Engineer: The target is an RNA polymerase alpha subunit C-terminal domain-containing protein from Streptosporangiaceae.

Target sequence: MSTLIRESAAVLVAQSGLPDDHPIKALPGLTWHATKPLEKANPPIIMVEDLAARTDDELLQIPQFGQRRLDMVKSALLAALTEIAEKREQEHT

Starting nanobody, numbered sequentially along the chain: QVQLVETGGGLVQPGGSLRLSCTASGFTFSKEIMTWYRQAPGKQRELVAVISPTGSYTNYTDSVRGRFTISRDNTKNMVYLQMNSLKPEDTAVYYCNVLFSDSWGQGTQVTVSS

Computed backbone of the complex, before any changes:
């Protein structure tokens, strides 16, 4: 059982190093089952900047988007920033 | 100005353990993702471990997973790296940092040798 990620999605996006328009569904390990409710929101939540515009409480009001799916998105954000940090140290100069 | 001081390195036999400490200042420590990196002679610096601001999420490079544990104490502005089952290939200078920061401390030397 995964430990609850207590950081807000907005904080994780802000610290991720991802471009604002990075698609949420392009995050590592995320399936369309986790992102489909976000895409159906009004307005749609498609890019990481759309997550950053919302509090966790606001995200949890989205139909079919509960704590489990929020944790999946947060885990994917953390995996993405770890990959960026690893690649950043592979400079050739 | 970000300042990082790493301590706790030393000489240890294979299979041994060390606990590294990092004291941080010059930023809002509790809001930052913290990391440990290491650099062996003649090699590129590599990420070792990552810890989220609350400590609720950690991640590790594959070579240390299951042997190293990153932790933090936000009341003391400290990050730790518990290193168990040490191997000669863990020999390196170890650095803590804020994720994506270019401000490095002096690091602490870890040497694993028979």
């Amino acid at each position: 059982m995964s430990t609850l990620i207590r950081e807000s999605a907005a904080v994780l996006v802000a610290q991720s190093g991802l471009p604002d328009d990075h698609p949420i569904k392009a995050l590592p390990g995320l399936t369309w089952h986790a992102t489909k409710p976000l895409e159906k929101a009004n307005p749609p939540i498609i890019m990481v900047e759309d997550l950053a515009a919302r509090t966790d409480d606001e995200l949890l009001q989205i139909p079919q988007f509960g704590q489990r799916r929020l944790d999946m998105v947060k885990s994917a954000l953390l995996a993405a920033l770890t990959e960026i940090a690893e690649k950043r140290e592979q400079e050739h100069t | 100005q970000v300042q990082l001081v790493e301590t706790g390195g030393g000489l240890v036999q294979p299979g041994g353990s060390l606990r590294l400490s990092c004291t941080a200042s010059g930023f809002t420590f509790s809001k930052e993702i913290m990391t440990w990196y290491r650099q062996a002679p003649g090699k590129q610096r590599e990420l070792v471990a990552v810890i989220s601001p609350t400590g609720s999420y950690t991640n590790y490079t594959d070579s240390v997973r299951g042997r190293f544990t990153i932790s933090r104490d936000n009341t003391k502005n400290m990050v730790y790296l518990q290193m168990n089952s040490l191997k000669p290939e863990d020999t390196a200078v170890y650095y803590c940092n804020v994720l994506f920061s270019d401000s490095w401390g002096q690091g602490t030397q870890v040497t694993v040798s028979s």

Analyst: Every structure and outcome here is a computed prediction, not a laboratory measurement.

Engineer: The first trial mutates the binder from E to Q at position 32, V to S at 50, N to Y at 59 and L to Y at 99. Would that beat the starting template at binding?

Analyst: Probably not; it is predicted to fall short. In the template, CDR3's L99 rests against target L81, while the other three only graze the target. The variant has no reliable pose, and the four effects can't be separated.

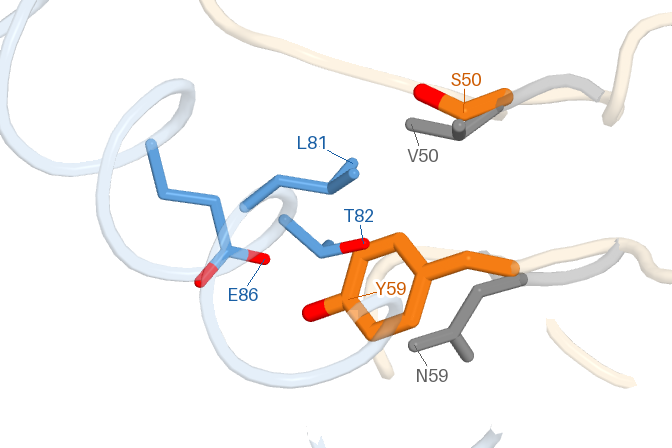
N to Y at position 59 and V to S at 50, overlaid on the earlier pose near target L81, T82 and E86, with old side chains gray, new ones orange and target residues blue. These views use one predicted model apiece and draw its polar contacts as dashes; the discussion ignores those that don't recur across predictions.

Engineer: Does Y to N at position 57 reduce predicted affinity?

Analyst: Yes, it does. This CDR2 tyrosine lies against target I5 and L78, and with asparagine the placement becomes uncertain. A small polar side chain probably covers that hydrophobic patch poorly.

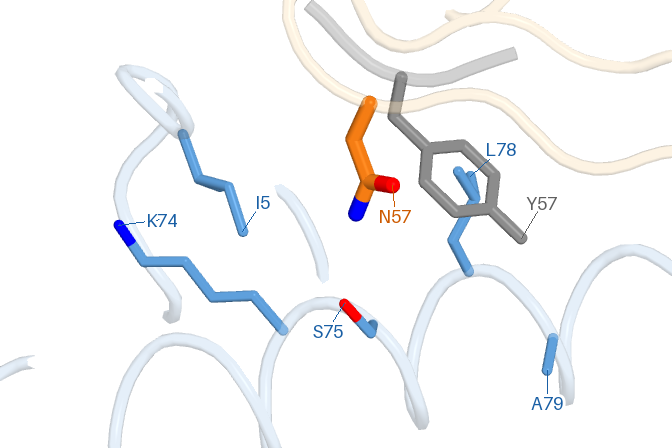
Y to N at position 57, with target I5, L78 and nearby residues.

Engineer: True or false: K to S at position 31, I to V at 33, T to L at 54 and N to Q at 59 together favor binding.

Analyst: True, as modelled, and all four enter the template. In CDR1, S31 keeps the backbone hydrogen bond to target Q15, and V33 still touches Q15 and L81. In CDR2, Q59 only brushes target T82, as before. L54 gives up threonine's side-chain hydrogen bond to target E7 but keeps its packing and backbone bonds with R6 and E7, while binder G55 gains a backbone bond to E7. No one mutation can take the credit.

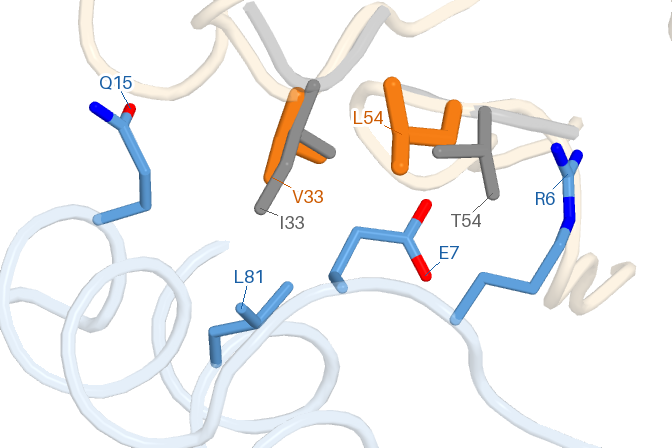
T to L at position 54 and I to V at 33, with target R6, E7, Q15 and L81.

Engineer: Better, worse or tie: L to N at position 54, G to N at 55, S to D at 56 and F to W at 100?

Analyst: Much worse in the prediction, with no dependable pose. The template's residues 54 to 56 grip target R6 and E7, while CDR3's F100 nestles among target S16, G17, I84, A85 and R88. Aspartate might repel E7, or tryptophan crowd its site, but neither is isolated.

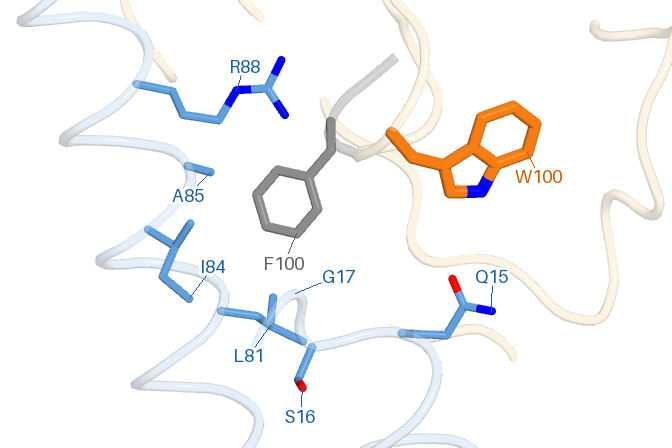
F to W at position 100, overlaid on the earlier pose near target S16, I84, A85 and R88.

Engineer: Suppose a variant has P to L at position 53, L to K at 54, S to V at 56 and L to M at 99. Would it bind better than the template?

Analyst: Probably not; it is expected to fall far short. Binder P53, L54 and S56 all meet target E7, and L99 meets L81. Valine lacks the hydroxyl that S56 offers E7, and losing proline may loosen the loop, but the variant docks too uncertainly to tell.

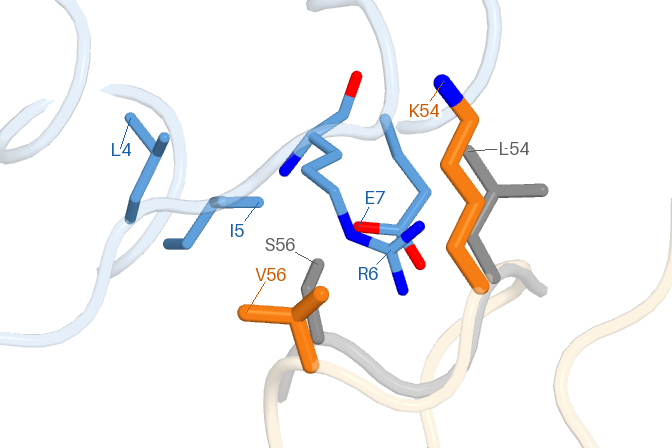
S to V at position 56 and L to K at 54, overlaid on the earlier pose beside target L4 through E7.

Engineer: Does combining V to R at position 33, S to Y at 52, P to F at 53 and F to R at 100 lower affinity?

Analyst: Yes, sharply, by prediction, and no convincing complex emerges. Arginines replace hydrophobic side chains that contact target L81 and I84, and bulky rings replace two small residues against target E7. Any of these could contribute.

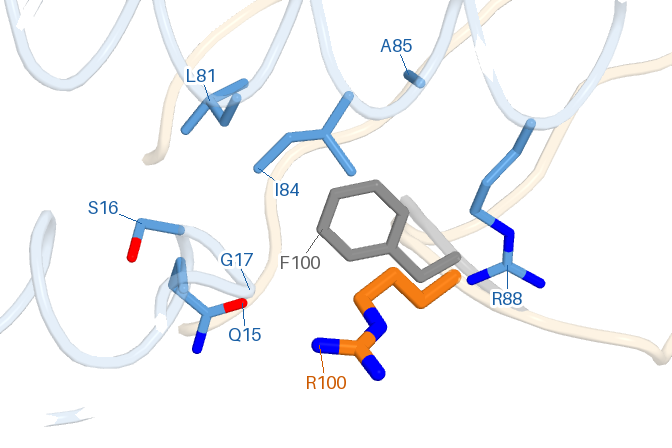
F to R at position 100, overlaid on the earlier pose near target I84, A85 and R88.

Engineer: True or false: T to Q at position 58 favors binding.

Analyst: False; predicted binding is about the same, so the template stays. Neither residue at this CDR2 position makes lasting contact with the target. Framework Q44 gains a hydrogen bond to target T93, to no evident benefit.

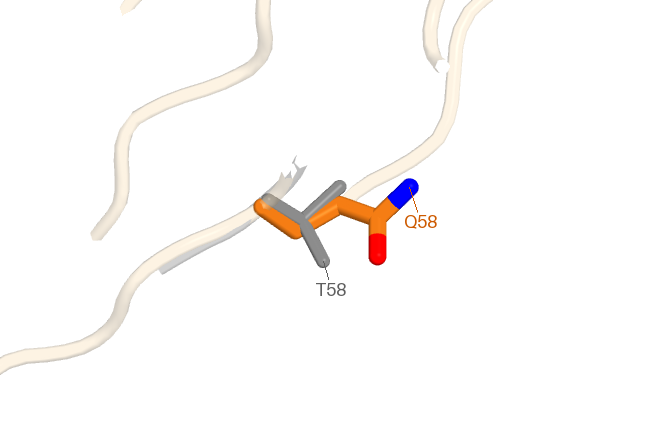
T to Q at position 58, with no target residue close enough to draw.

Engineer: How would you tag Y to W at position 57: better, worse or tie?

Analyst: Better, as computed, and it joins the template. By now the tyrosine contacts only target L78, whereas tryptophan reaches both I5 and L78. Binder F100 also picks up target L81. Together with the asparagine result, this suggests the patch suits a broad aromatic surface.

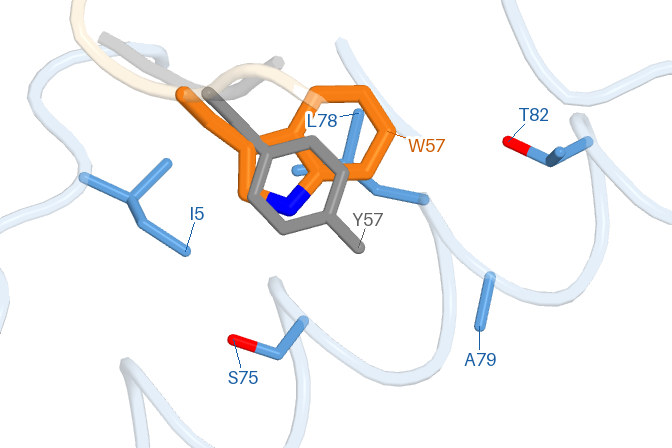
Y to W at position 57, with target I5, L78 and their neighbors.

Engineer: If built, would L to R at position 54 outdo the template?

Analyst: Probably not; the predicted drop is large. Leucine lies along target R6 and E7, with its backbone bonded to both, and arginine leaves the pose unresolved. Although E7 is acidic, a positive charge here might be repelled by R6.

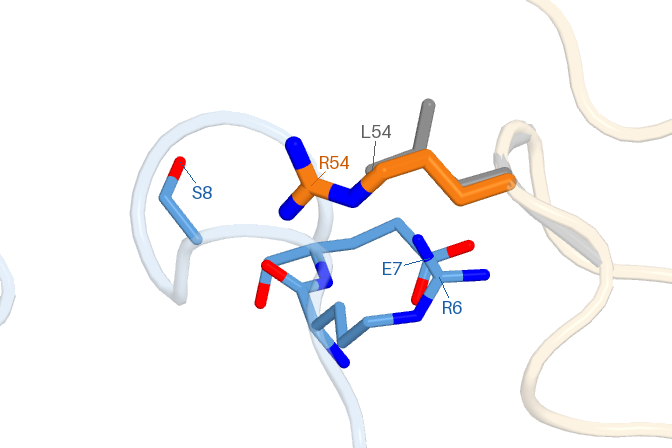
L to R at position 54, overlaid on the earlier pose near target R6, E7 and S8.

Engineer: Does S to Y at position 52, on its own, weaken binding?

Analyst: Yes, greatly, in the prediction. This CDR2 serine sits against target E7 and hydrogen-bonds to it; with tyrosine, no trustworthy pose appears. Tyrosine has a hydroxyl too, but its ring likely needs more room than the site allows.

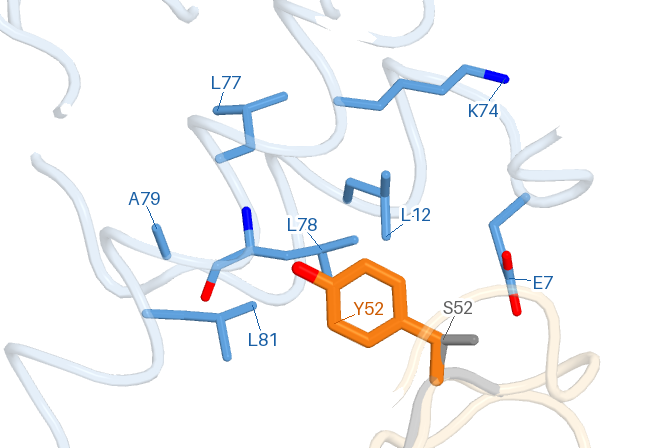
S to Y at position 52, overlaid on the earlier pose near target E7, L12, L78 and L81.

Engineer: True or false: L to G at position 54 favors binding.

Analyst: False; it is predicted to disfavor binding strongly, and the placement is unclear. Glycine could still make backbone bonds to target R6 and E7, so the likelier problems are lost side-chain packing and a floppier loop.

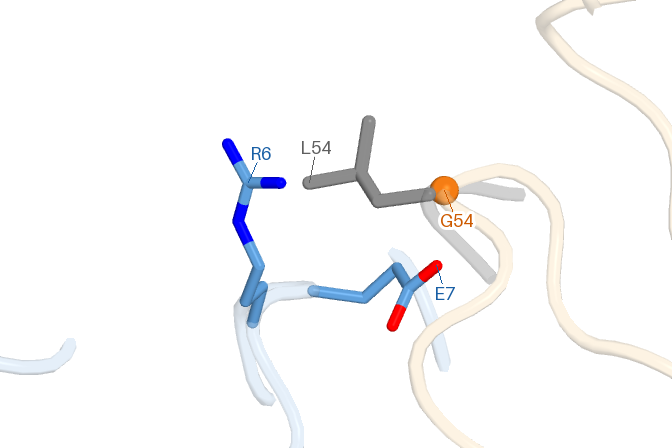
L to G at position 54, beside target R6 and E7.

Engineer: Better, worse or tie for S to R at position 52?

Analyst: Far worse, as modelled. Arginine could in principle replace serine's hydrogen bond to target E7 with a salt bridge, yet the binder finds no settled position. As with tyrosine, size is the probable obstacle.

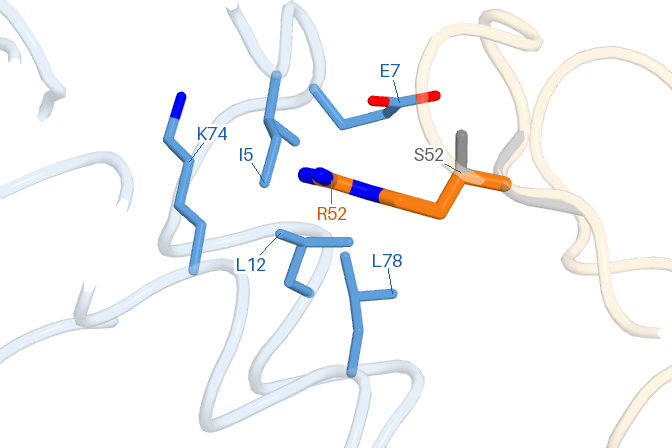
S to R at position 52, overlaid on the earlier pose near target E7, K74 and L78.

Engineer: Would a variant with E to T at position 32 bind better than the template?

Analyst: Most likely yes, by prediction, and it becomes the template. Both residues only skim target Q15, but binder V33 gains a backbone hydrogen bond to Q15, and F100 contacts target G17. The benefit seems indirect, perhaps because threonine helps CDR1 settle.

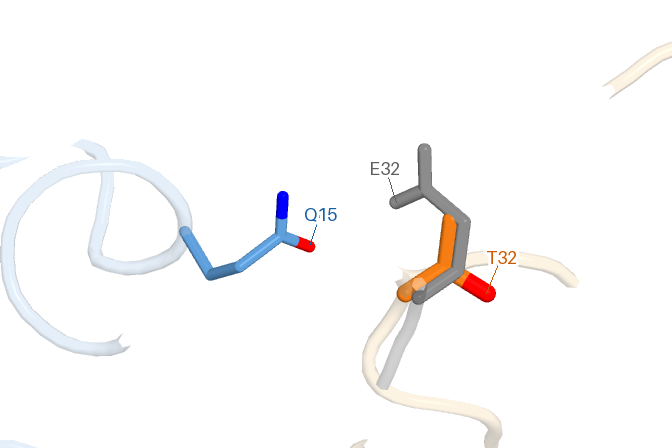
E to T at position 32, near target Q15.

Engineer: Does S to F at position 56 reduce affinity?

Analyst: Yes, the computed loss is large. Serine touches target I5 and R6, and hydrogen-bonds to E7 and the R6 backbone. The variant docks differently, with F56 against target E86 and E89 and its backbone bonded to E86. Swapping the hydroxyl for a bulky ring plausibly dislodges CDR2.

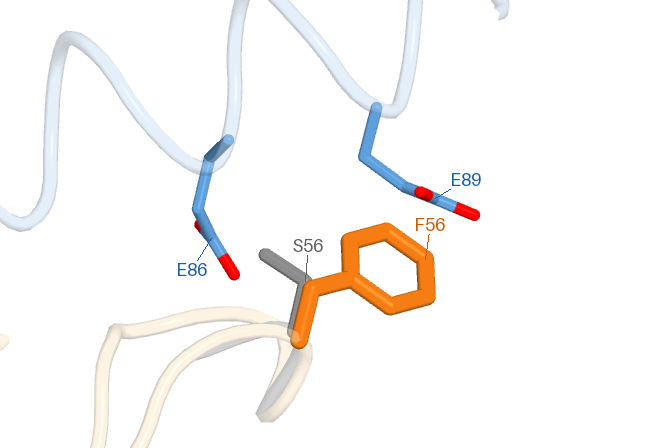
S to F at position 56, with the old binder overlaid on the new pose near target E86 and E89.

Engineer: True or false: F to L at position 100 favors binding.

Analyst: False; predicted binding suffers badly. Leucine keeps target I84, A85 and R88, including the backbone bond to R88, but loses S16, G17 and L81. Binder V33 also loses L81. New contacts from binder L47 and V50 to target T82, and L99 to A85, don't compensate. The ring apparently spans a site that leucine can't fill.

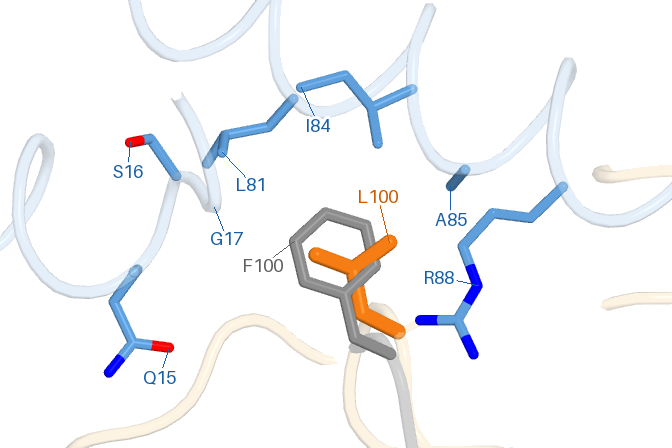
F to L at position 100, among target S16, G17, L81, I84, A85 and R88.

Engineer: Which tag fits G to I at position 55: better, worse or tie?

Analyst: Worse, by a wide predicted margin. Glycine's backbone hydrogen-bonds to target E7, and the isoleucine variant has no clear docking mode. This CDR2 turn may need a backbone shape that is easy for glycine and strained for a branched residue.

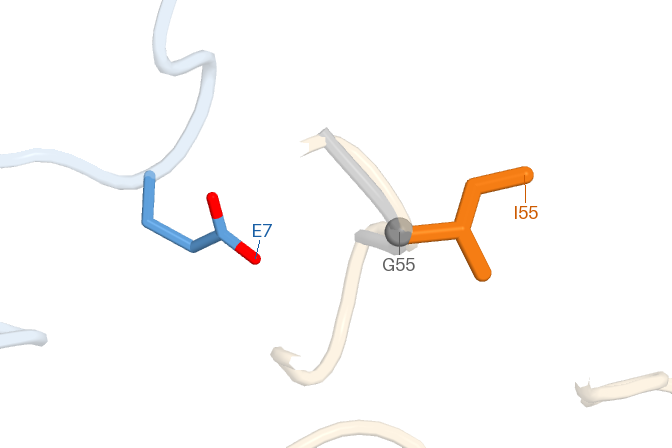
G to I at position 55, beside target E7.

Engineer: Would L to I at position 99 beat the template?

Analyst: Most likely yes; predicted binding improves, and the template takes it. Leucine contacts target L81, while isoleucine reaches both L81 and A85. Binder S52 also gains contact with target L78. Branching closer to the backbone seems to fit this hydrophobic helix face better.

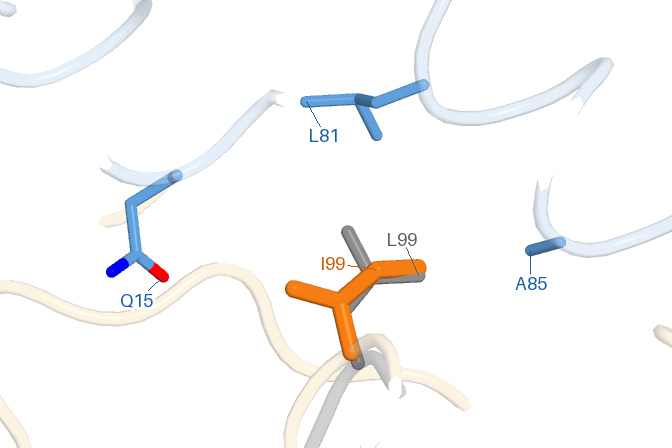
L to I at position 99, with target Q15, L81 and A85.

Engineer: Does L to K at position 54, alone, lower affinity?

Analyst: Yes, steeply, according to the prediction. Leucine's hold on target R6 and E7 gives way to an uncertain pose. Like arginine, lysine brings positive charge near R6, but glycine's result suggests that losing leucine's packing matters too.

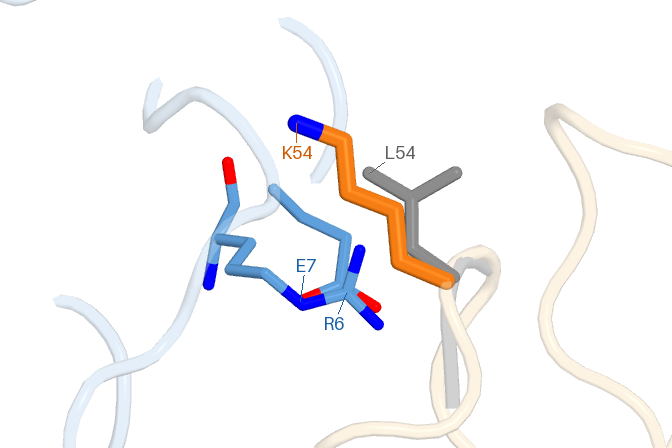
L to K at position 54, overlaid on the earlier pose near target R6 and E7.

Engineer: Which design is best overall?

Analyst: The one carrying S31, T32, V33, L54, W57, Q59 and I99. It is predicted to bind far better than the start, with a confidently modelled interface.

Final sequence: QVQLVETGGGLVQPGGSLRLSCTASGFTFSSTVMTWYRQAPGKQRELVAVISPLGSWTQYTDSVRGRFTISRDNTKNMVYLQMNSLKPEDTAVYYCNVIFSDSWGQGTQVTVSS

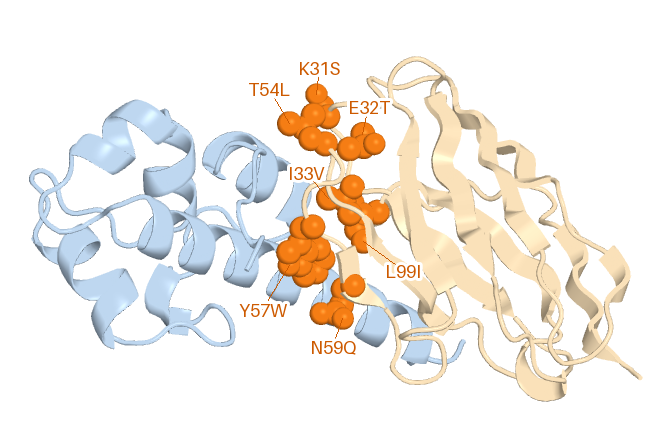
The final complex, with the target pale blue, the binder pale orange and side chains that differ from the start as orange spheres.

Engineer: What does this target want from a binder?

Analyst: The predictions favor a CDR2 that grips the target's R6 and E7 loop: small hydroxyl side chains at 52 and 56, leucine at 54 and glycine at 55. Proline 53 also touches E7, though it is never changed alone.

On the target's helices, they favor hydrophobic cover: tryptophan 57 on L78, isoleucine 99 on L81 and A85, and phenylalanine 100 reaching from S16 to R88. In CDR1, threonine at 32 appears to help V33 bond to target Q15. Binder D102 and R45 add salt bridges to target R88 and E89, and framework Y37, Q44 and L47 contact the same helix, though none of these five is varied.

The predictions disfavor bulk at 52, 55 or 56, positive charge or glycine at 54, and smaller replacements for the rings at 57 and 100.